Engineer: This site mixes greasy side chains, charged groups and exposed backbone, so a binder must cover the first while finding partners for the rest. The target is a trypsin-like peptidase domain-containing protein from an Omnitrophica bacterium.

Target sequence: MLSGLRSAVVEIIAEDASHFRKGAGVVMRRDGLIVCNMHTVQGASRILIRYDRTGRRPARIIRVFPEYDLILLKIDPPAPLSPVRLAGKQDVSLRQTVYHIGSSFLLDGTISEGRITGLGSSKSEIVHGNKDIDIIRLDIQLFKGDSGGPLFDQEGRLIGMVVAADTTRDRVSFAVPVNKIKKILSAP

Starting binder, a 66-residue minibinder: FTIREWAEELIEAFRRHNPGRPVTARRARRFLRDRLWWTGSPLAQAALREAIRIAERYEREGRDPR

Backbone model:
């Protein structure tokens, strides 16, 4: 079911002078194109990607998409990587069971389960000069140390990327939809 | 579901945690500062900014939505 995800999910290690931040990313292309949250790597002097238990490669930044909290990274892997499958619009629905993968997945296989509790409207409007953005609301409980990371359906298709948790309430978190990931991949 | 709807939920969370207190920008900012993980995230910052604007509007109008 979700066992095939081990080959498409990578660990992000962002280093600065005195700290490490960890997160999860996803393989977009066989040649080492990776998507992860921008906030995971912001300010890092060095970014490493761990794509299996022993394999690590330095990553370079390709493009930054702050409006979606997304960043494209590139590594040069010793063998082709296995890209993630992307969900289509018809594959995402309210109350759907979904799975979040954080930075510890490659180590211990931890997966968090929940449901979609809010799905984007088709309304586009500007509020006080700021564009409103569709996001996915989730009832997945996130814990300190979960640094964003991918969201999958039961078929192992990428639905989105978790961007935040709202600890004012139990089991409330949010993701940017995979449509934004598709958009950044198709940009010239 | 949108950033604005998220911001509205944040204000409701403030009311639930602070019954009887008026919604003000200062109180909302303090309440939310440590409760949106990844506050460096532009999306979480946008939700926070919009929640503060909602609180400012309630202050000006003298209306507690409760």
């Amino acid at each position: 079911m979700l066992s095939g995800l081990r080959s498409a999910v990578v660990e992000i290690i962002a280093e600065d002078a005195s700290h490490f931040r960890k997160g999860a990313g996803v393989v977009m292309r066989r040649d080492g194109l990776i998507v992860c949250n921008m906030h995971t790597v912001q300010g890092a002097s060095r970014i490493l990607i761990r794509y299996d238990r022993t394999g690590r490669r330095p990553a370079r930044i390709i493009r930054v998409f702050p409006e979606y909290d997304l960043i494209l990274l590139k590594i040069d892997p010793p063998a082709p990587l296995s890209p993630v499958r992307l969900a289509g619009k018809q594959d995402v629905s309210l109350r759907q069971t979904v799975y979040h993968i954080g930075s510890s997945f490659l180590l211990d296989g931890t997966i968090s389960e929940g449901r979609i509790t809010g799905l984007g409207s088709s309304k586009s409007e500007i509020v006080h000069g700021n564009k409103d953005i569709d996001i996915i609301r989730l009832d997945i409980q996130l814990f300190k140390g979960d640094s964003g990371g991918p969201l999958f359906d039961q078929e192992g298709r990428l639905i989105g990327m978790v961007v935040a948790a709202d600890t004012t309430r139990d089991r409330v978190s949010f993701a940017v939809p995979v449509n934004k990931i598709k958009k950044i991949l198709s940009a010239p | 579901f949108t950033i604005r709807e998220w911001a509205e939920e944040l204000i409701e969370a403030f009311r639930r945690h602070n019954p009887g207190r008026p919604v003000t920008a200062r109180r909302a900012r303090r309440f939310l500062r440590d409760r949106l993980w990844w506050t460096g995230s532009p999306l979480a910052q946008a939700a926070l900014r919009e929640a503060i604007r909602i609180a400012e509007r309630y202050e000006r109008e003298g209306r507690d939505p409760r």

Analyst: Every structure and binding outcome here is computed, and none is measured. Each mutant is compared with the template, meaning the best design so far.

Engineer: Take P42L/A46L, in the binder's third helix. Pro42 rests on the target's Met38, Pro66 and Asp69, while Ala46 has no steady contact. Worth it?

Analyst: Probably, yes. A gain in binding is predicted, and this becomes the template. Leu42 lies against the target's Pro66 and Glu67, and Leu46 has no steady partner. Elsewhere, binder Trp6 gains a hydrogen bond to target Asp166, and binder Phe1 loses a backbone bond to Leu119. Neither mutation can take the credit alone.

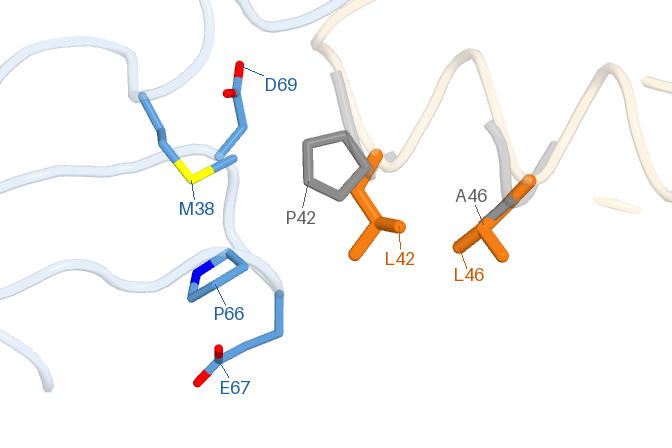
P42L/A46L near target Met38, Pro66, Glu67 and Asp69, with old side chains gray, new ones orange and target residues blue. Throughout, dashed lines are the polar contacts of just the one model drawn; some don't hold up in repeat predictions, and the text doesn't count them.

Engineer: Characterise W38F. The binder's loop residue Trp38 sits among target His39, Leu142, Asp146 to Gly148 and Val162 to Ala164, and hydrogen-bonds to the Asp146 backbone.

Analyst: Improved binding is predicted, so Phe38 stays. It gives up that hydrogen bond and Val162 but keeps the rest of the pocket. The smaller ring may simply fit more comfortably.

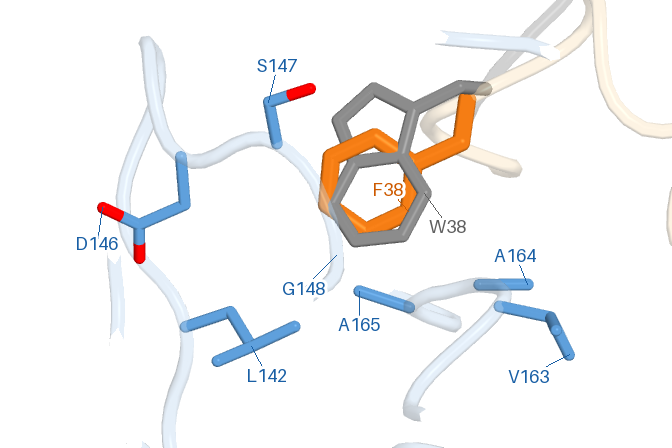
W38F among target Leu142, Asp146, Ser147, Gly148, Val163 and Ala164.

Engineer: Next door, binder Thr39 has no lasting target contact. Does T39R bind more tightly than the template?

Analyst: Yes, more tightly in the prediction, and it is carried forward. Arg39 has no lasting contact either. Binder Leu10 now meets target Asp166, but the contacts don't really explain the gain.

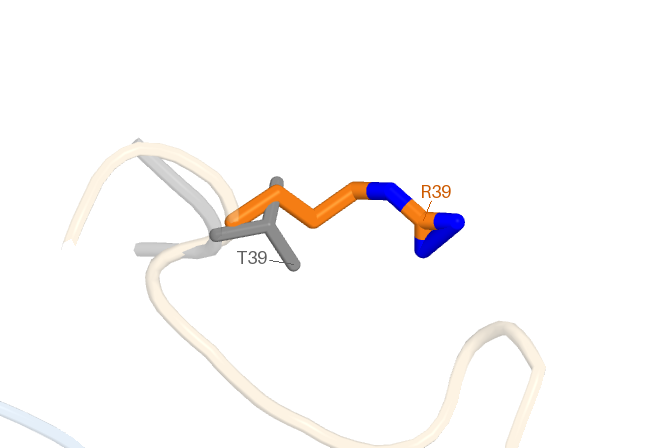
T39R, with no target residue close enough to be drawn.

Engineer: Binder Phe1 lies against target Gly118, Ile135, Arg137 and Phe174, with a backbone hydrogen bond to Ile135. Is F1P harmful or helpful?

Analyst: Very harmful, by prediction. The mutant has no reliable docked position, so its contacts can't be read. Proline's short ring probably cannot span the patch that phenylalanine covers.

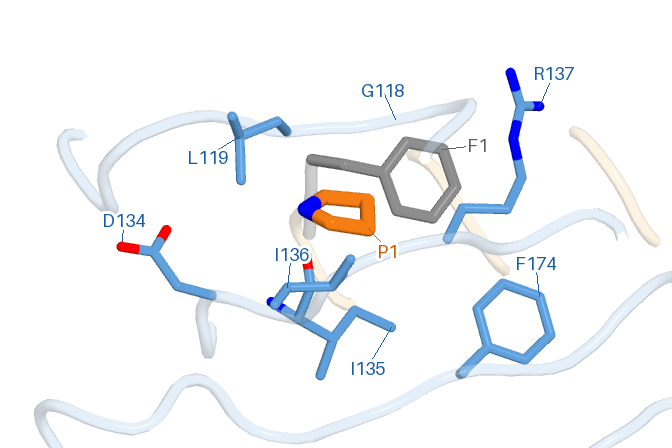
F1P laid onto the template's pose, near target Gly118, Ile135, Arg137 and Phe174.

Engineer: Is F38I an improvement? It replaces the binder's ring between target His39, Leu142 and the surrounding pocket residues.

Analyst: No, it's a large predicted step backward. Ile38 touches only Ala164. Branching right beside the backbone may suit this spot poorly, even in a hydrophobic residue.

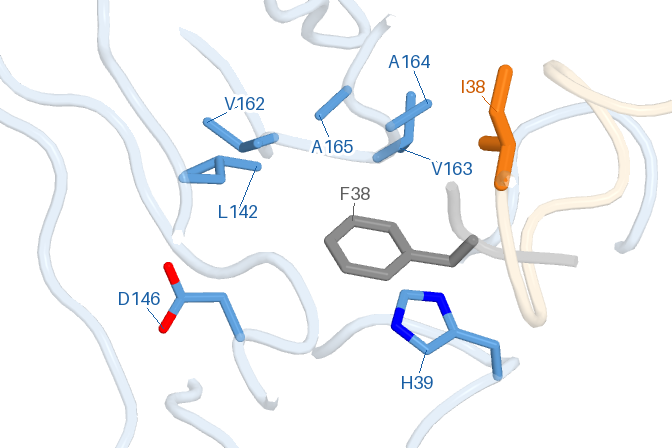
F38I near target His39, Leu142, Asp146, Val163 and Ala164.

Engineer: What about W37T/F38N? Besides the pocket ring, it changes binder Trp37, which covers target Leu142, Phe143, Ala165 and Thr167 and pairs with the Ala165 backbone. Worth it?

Analyst: Probably not; binding is predicted to fall sharply. Thr37 holds only Ala165. Asn38 hydrogen-bonds to His39, Asp69 and the Val163 backbone, and binder Trp6 loses Asp166. The new polar bonds apparently cannot repay the lost aromatic packing, though the blame can't be divided between the mutations.

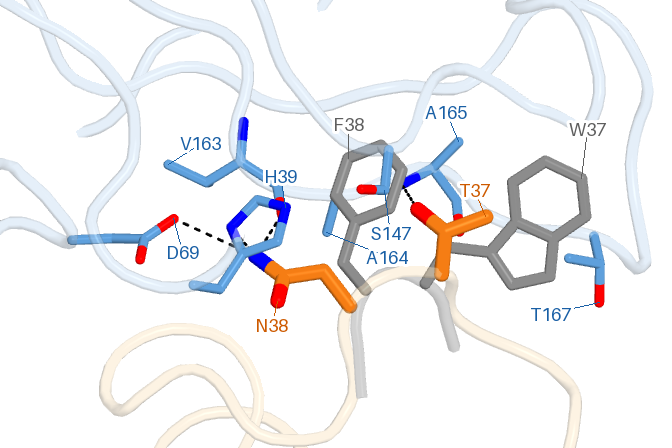
W37T/F38N near target His39, Asp69, Val163, Ala165 and Thr167.

Engineer: Characterise F1L, back where the binder's first ring meets target Gly118, Ile135, Arg137 and Phe174.

Analyst: Strongly impaired binding is predicted. Leu1 keeps Ile135, Arg137 and Phe174, and even adds a backbone bond to Leu119, but it misses Gly118. Reach or shape may matter here, although the contact changes look small for such a drop.

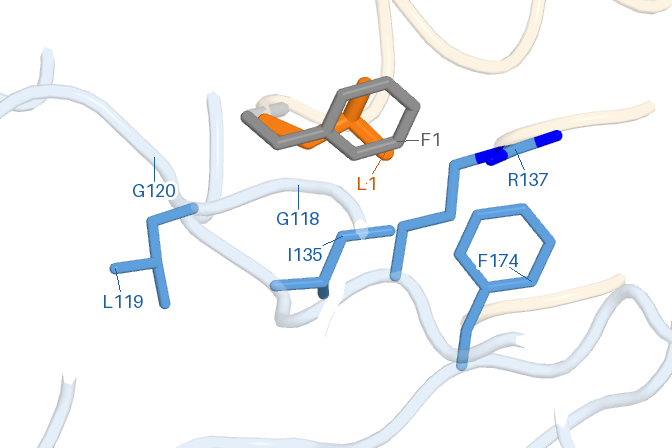
F1L near target Gly118, Leu119, Ile135, Arg137 and Phe174.

Engineer: In the binder's third helix, Leu42 now touches target Pro66, while Glu50 leans on Val127 and hydrogen-bonds to His128. Does L42P/E50N bind more tightly?

Analyst: Yes, it is modelled as tighter and becomes the template. The restored Pro42 sits on Met38 and Asp69, Asn50 has no steady contact, and binder Leu46 now reaches target Ile133. Proline often suits the start of a helix and may help seat this one, but its effect isn't separated from that of Asn50.

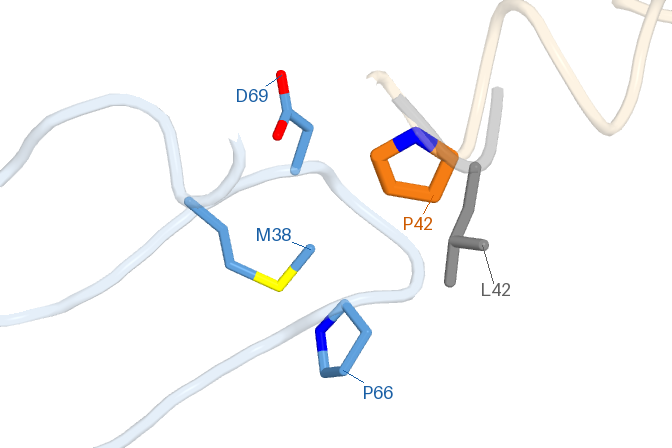
The L42P mutation near target Met38, Pro66 and Asp69.

Engineer: Binder Ser41, just before that helix, hydrogen-bonds to the backbone of target Val163. Is S41L harmful or helpful?

Analyst: The prediction is that it does serious harm. Leu41 presses against Tyr68 and Val163, and the binder shifts. Its Phe1 loses the backbone bond to Ile135, and its Thr2 loses Asp132. Replacing a small hydroxyl with bulk probably removes an anchor and crowds the interface.

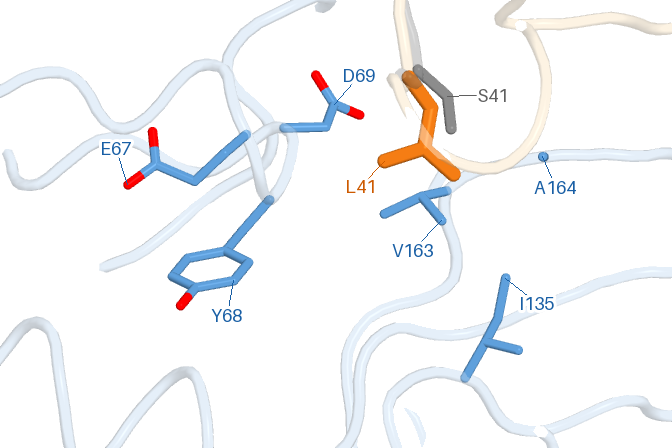
S41L with the old binder laid onto the new pose, near target Tyr68, Asp69 and Val163.

Engineer: Is F38L an improvement? Binder Phe38 still contacts target His39, Leu142, Asp146 to Gly148, Val163 and Ala164.

Analyst: No, a step backward is predicted, though a smaller one than with isoleucine. Leu38 keeps His39, Leu142, Val163 and Ala164 but loses Asp146 to Gly148. It may be a poorer match for the pocket's shape than a flat ring.

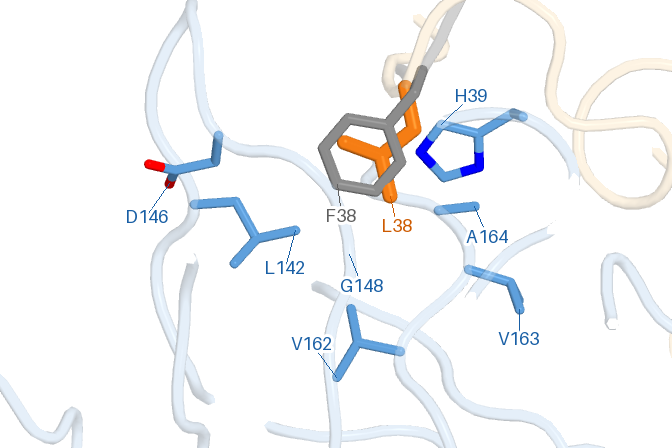
F38L among target His39, Leu142, Asp146, Gly148, Val163 and Ala164.

Engineer: Then F38P, replacing that same ring and its pocket contacts. Worth it?

Analyst: Not for binding; little change is expected, and the template keeps Phe38. Pro38 touches only His39 and Ser147, so contacts don't explain why it holds up. Proline might compensate by stiffening the loop. Evidently, filling the pocket is not the whole story.

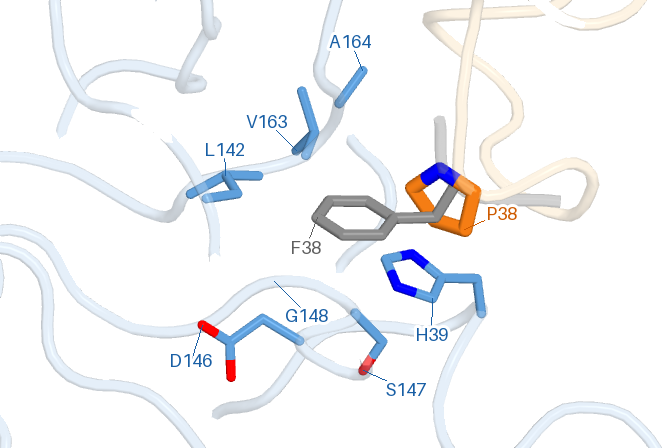
F38P near target His39, Leu142, Ser147 and Val163.

Engineer: Characterise F1M, again replacing the binder's ring on target Gly118, Ile135, Arg137 and Phe174.

Analyst: Essentially unchanged binding is predicted, and Phe1 stays. Met1 keeps all those contacts and the backbone bond to Ile135. Unlike leucine, it reaches Gly118, which suggests that spanning the patch matters more than being aromatic.

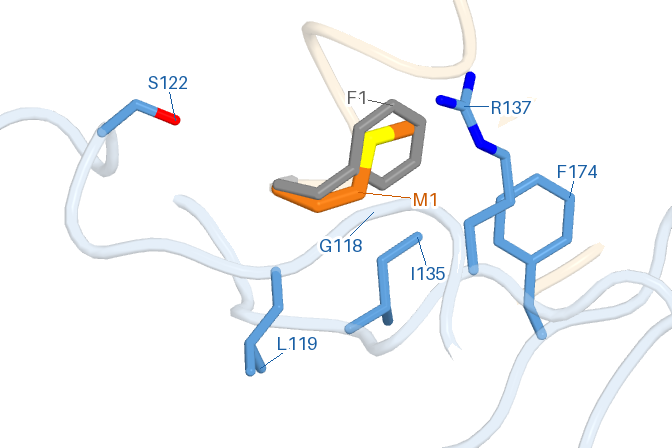
F1M near target Gly118, Ile135, Arg137 and Phe174.

Engineer: Binder Leu43, in the third helix, nestles against target Tyr68, Ile133 and Val163. Does L43I bind more tightly?

Analyst: No, about as tightly in the model, so Leu43 remains. Ile43 keeps Tyr68 and Val163 and loses Ile133, which binder Ile3 now touches. Binder Arg4 also gains a salt bridge to target Asp132. This patch seems to accept another hydrophobe of the same size.

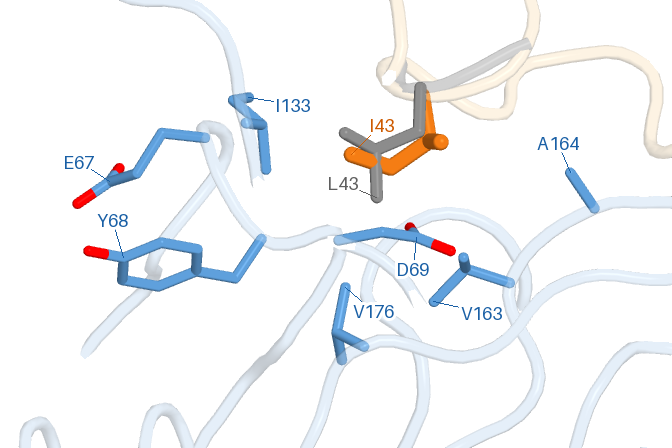
L43I near target Tyr68, Ile133 and Val163.

Engineer: In the binder's first helix, Trp6 contacts target Ala164, Asp166 and Phe174, and hydrogen-bonds to Asp166. Is W6F harmful or helpful?

Analyst: Harmful, with a large predicted loss. Phe6 lies on Ile135, Ala164 and Phe174 but loses Asp166, having no ring NH to donate. That bond, the larger ring or both probably matter. The same substitution that is favored at binder position 38 is costly here.

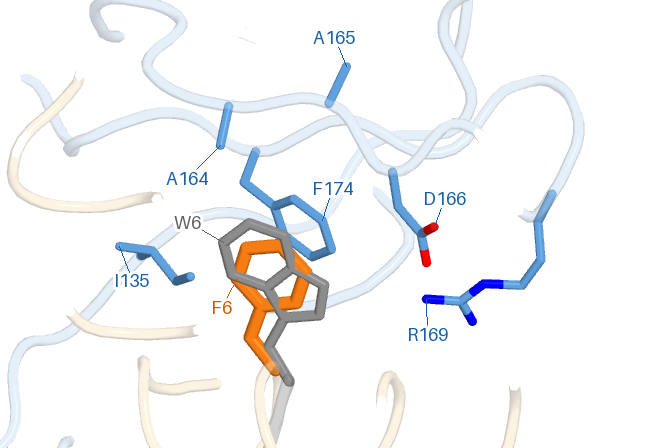
W6F near target Ile135, Ala164, Asp166 and Phe174.

Engineer: Is L43Q an improvement, where the binder's leucine meets target Tyr68, Ile133 and Val163?

Analyst: No, it's predicted to be far worse, and the mutant finds no dependable binding pose. A polar amide probably pays to shed its water against this largely greasy patch and gets little back.

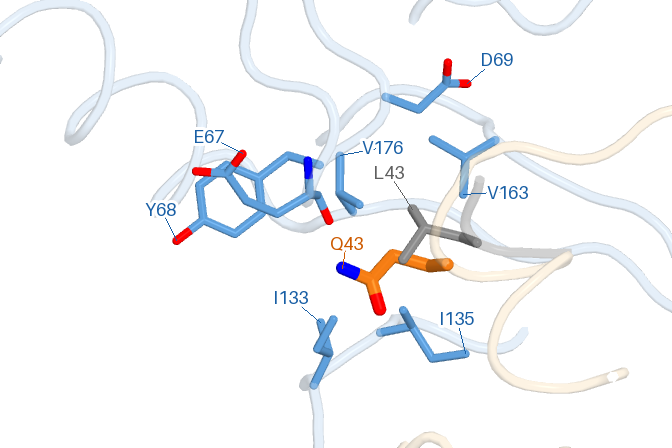
L43Q laid onto the template's pose, near target Tyr68, Ile133 and Val163.

Engineer: F38V/L43V changes both the binder's pocket ring and its leucine on target Tyr68, Ile133 and Val163. Worth it?

Analyst: Probably not; weaker binding is expected. Val38 touches only His39, and Val43 keeps Tyr68 and Val163 without Ile133. The result echoes the drop with branched isoleucine at position 38, though it is milder, and either valine could contribute.

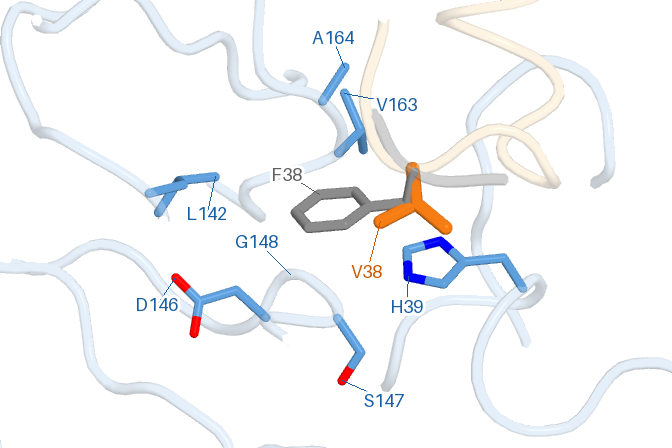
The F38V mutation near target His39, Leu142, Ser147 and Val163.

Engineer: Characterise A13T/L36F. Binder Ala13, in the first helix, touches target Thr168, and the binder's loop residue Leu36 only grazes Ala165.

Analyst: Impaired binding is predicted. Thr13 just brushes Arg169, and Phe36 settles on Ala164 and Asp166. Binder Trp6 loses its hold on Asp166, and binder Phe31 loses Thr168. The new ring may compete with Trp6, but neither mutation is isolated.

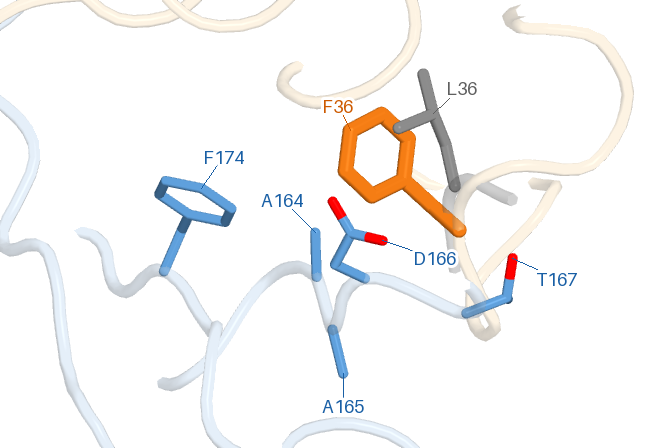
The L36F mutation near target Ala164, Ala165, Asp166 and Phe174.

Engineer: Which design comes out best overall?

Analyst: The template reached with L42P/E50N. It differs from the start by W38F/T39R/A46L/E50N, with proline back at position 42. Its predicted binding is far better than the starting design's, and its interface is modelled with confidence.

Final sequence: FTIREWAEELIEAFRRHNPGRPVTARRARRFLRDRLWFRGSPLAQLALRNAIRIAERYEREGRDPR

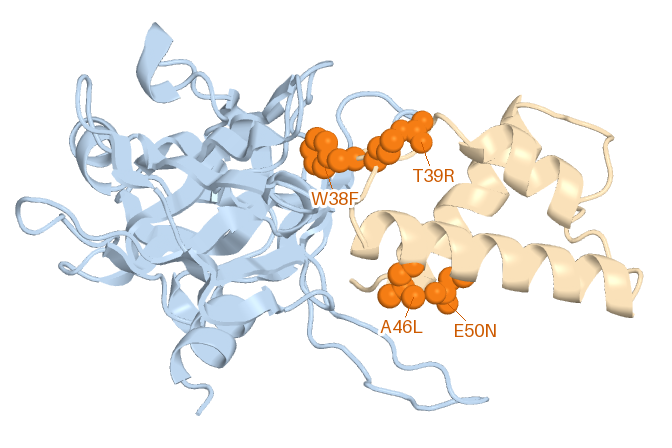
The final complex, with the target pale blue, the binder pale orange and side chains that differ from the start as orange spheres.

Engineer: So what does this target want from a binder?

Analyst: The predictions favor a long hydrophobe, Phe or Met, at binder position 1, spanning target Gly118 to Phe174. They favor Trp at 6, bonded to Asp166, and Phe at 38, in the pocket by His39 and Leu142, with proline an unexplained equal. Position 41 suits a small serine bonded to the Val163 backbone, and 43 suits Leu or Ile against Tyr68 and Val163. Arg39 is favored too, for no clear reason.

The best model also uses binder Trp37 along target Leu142 to Lys144, salt bridges from binder Glu9 to Arg137 and Arg169, and backbone pairing with target Ile133, Ile135, Ala165 and Thr167, although none of these is tested alone.

The predictions disfavor Pro or Leu at position 1, Phe at 6, branched aliphatic residues at 38, leucine's bulk at 41 and a polar amide at 43. They also discourage trading the aromatic pair at 37 and 38 for small polar residues.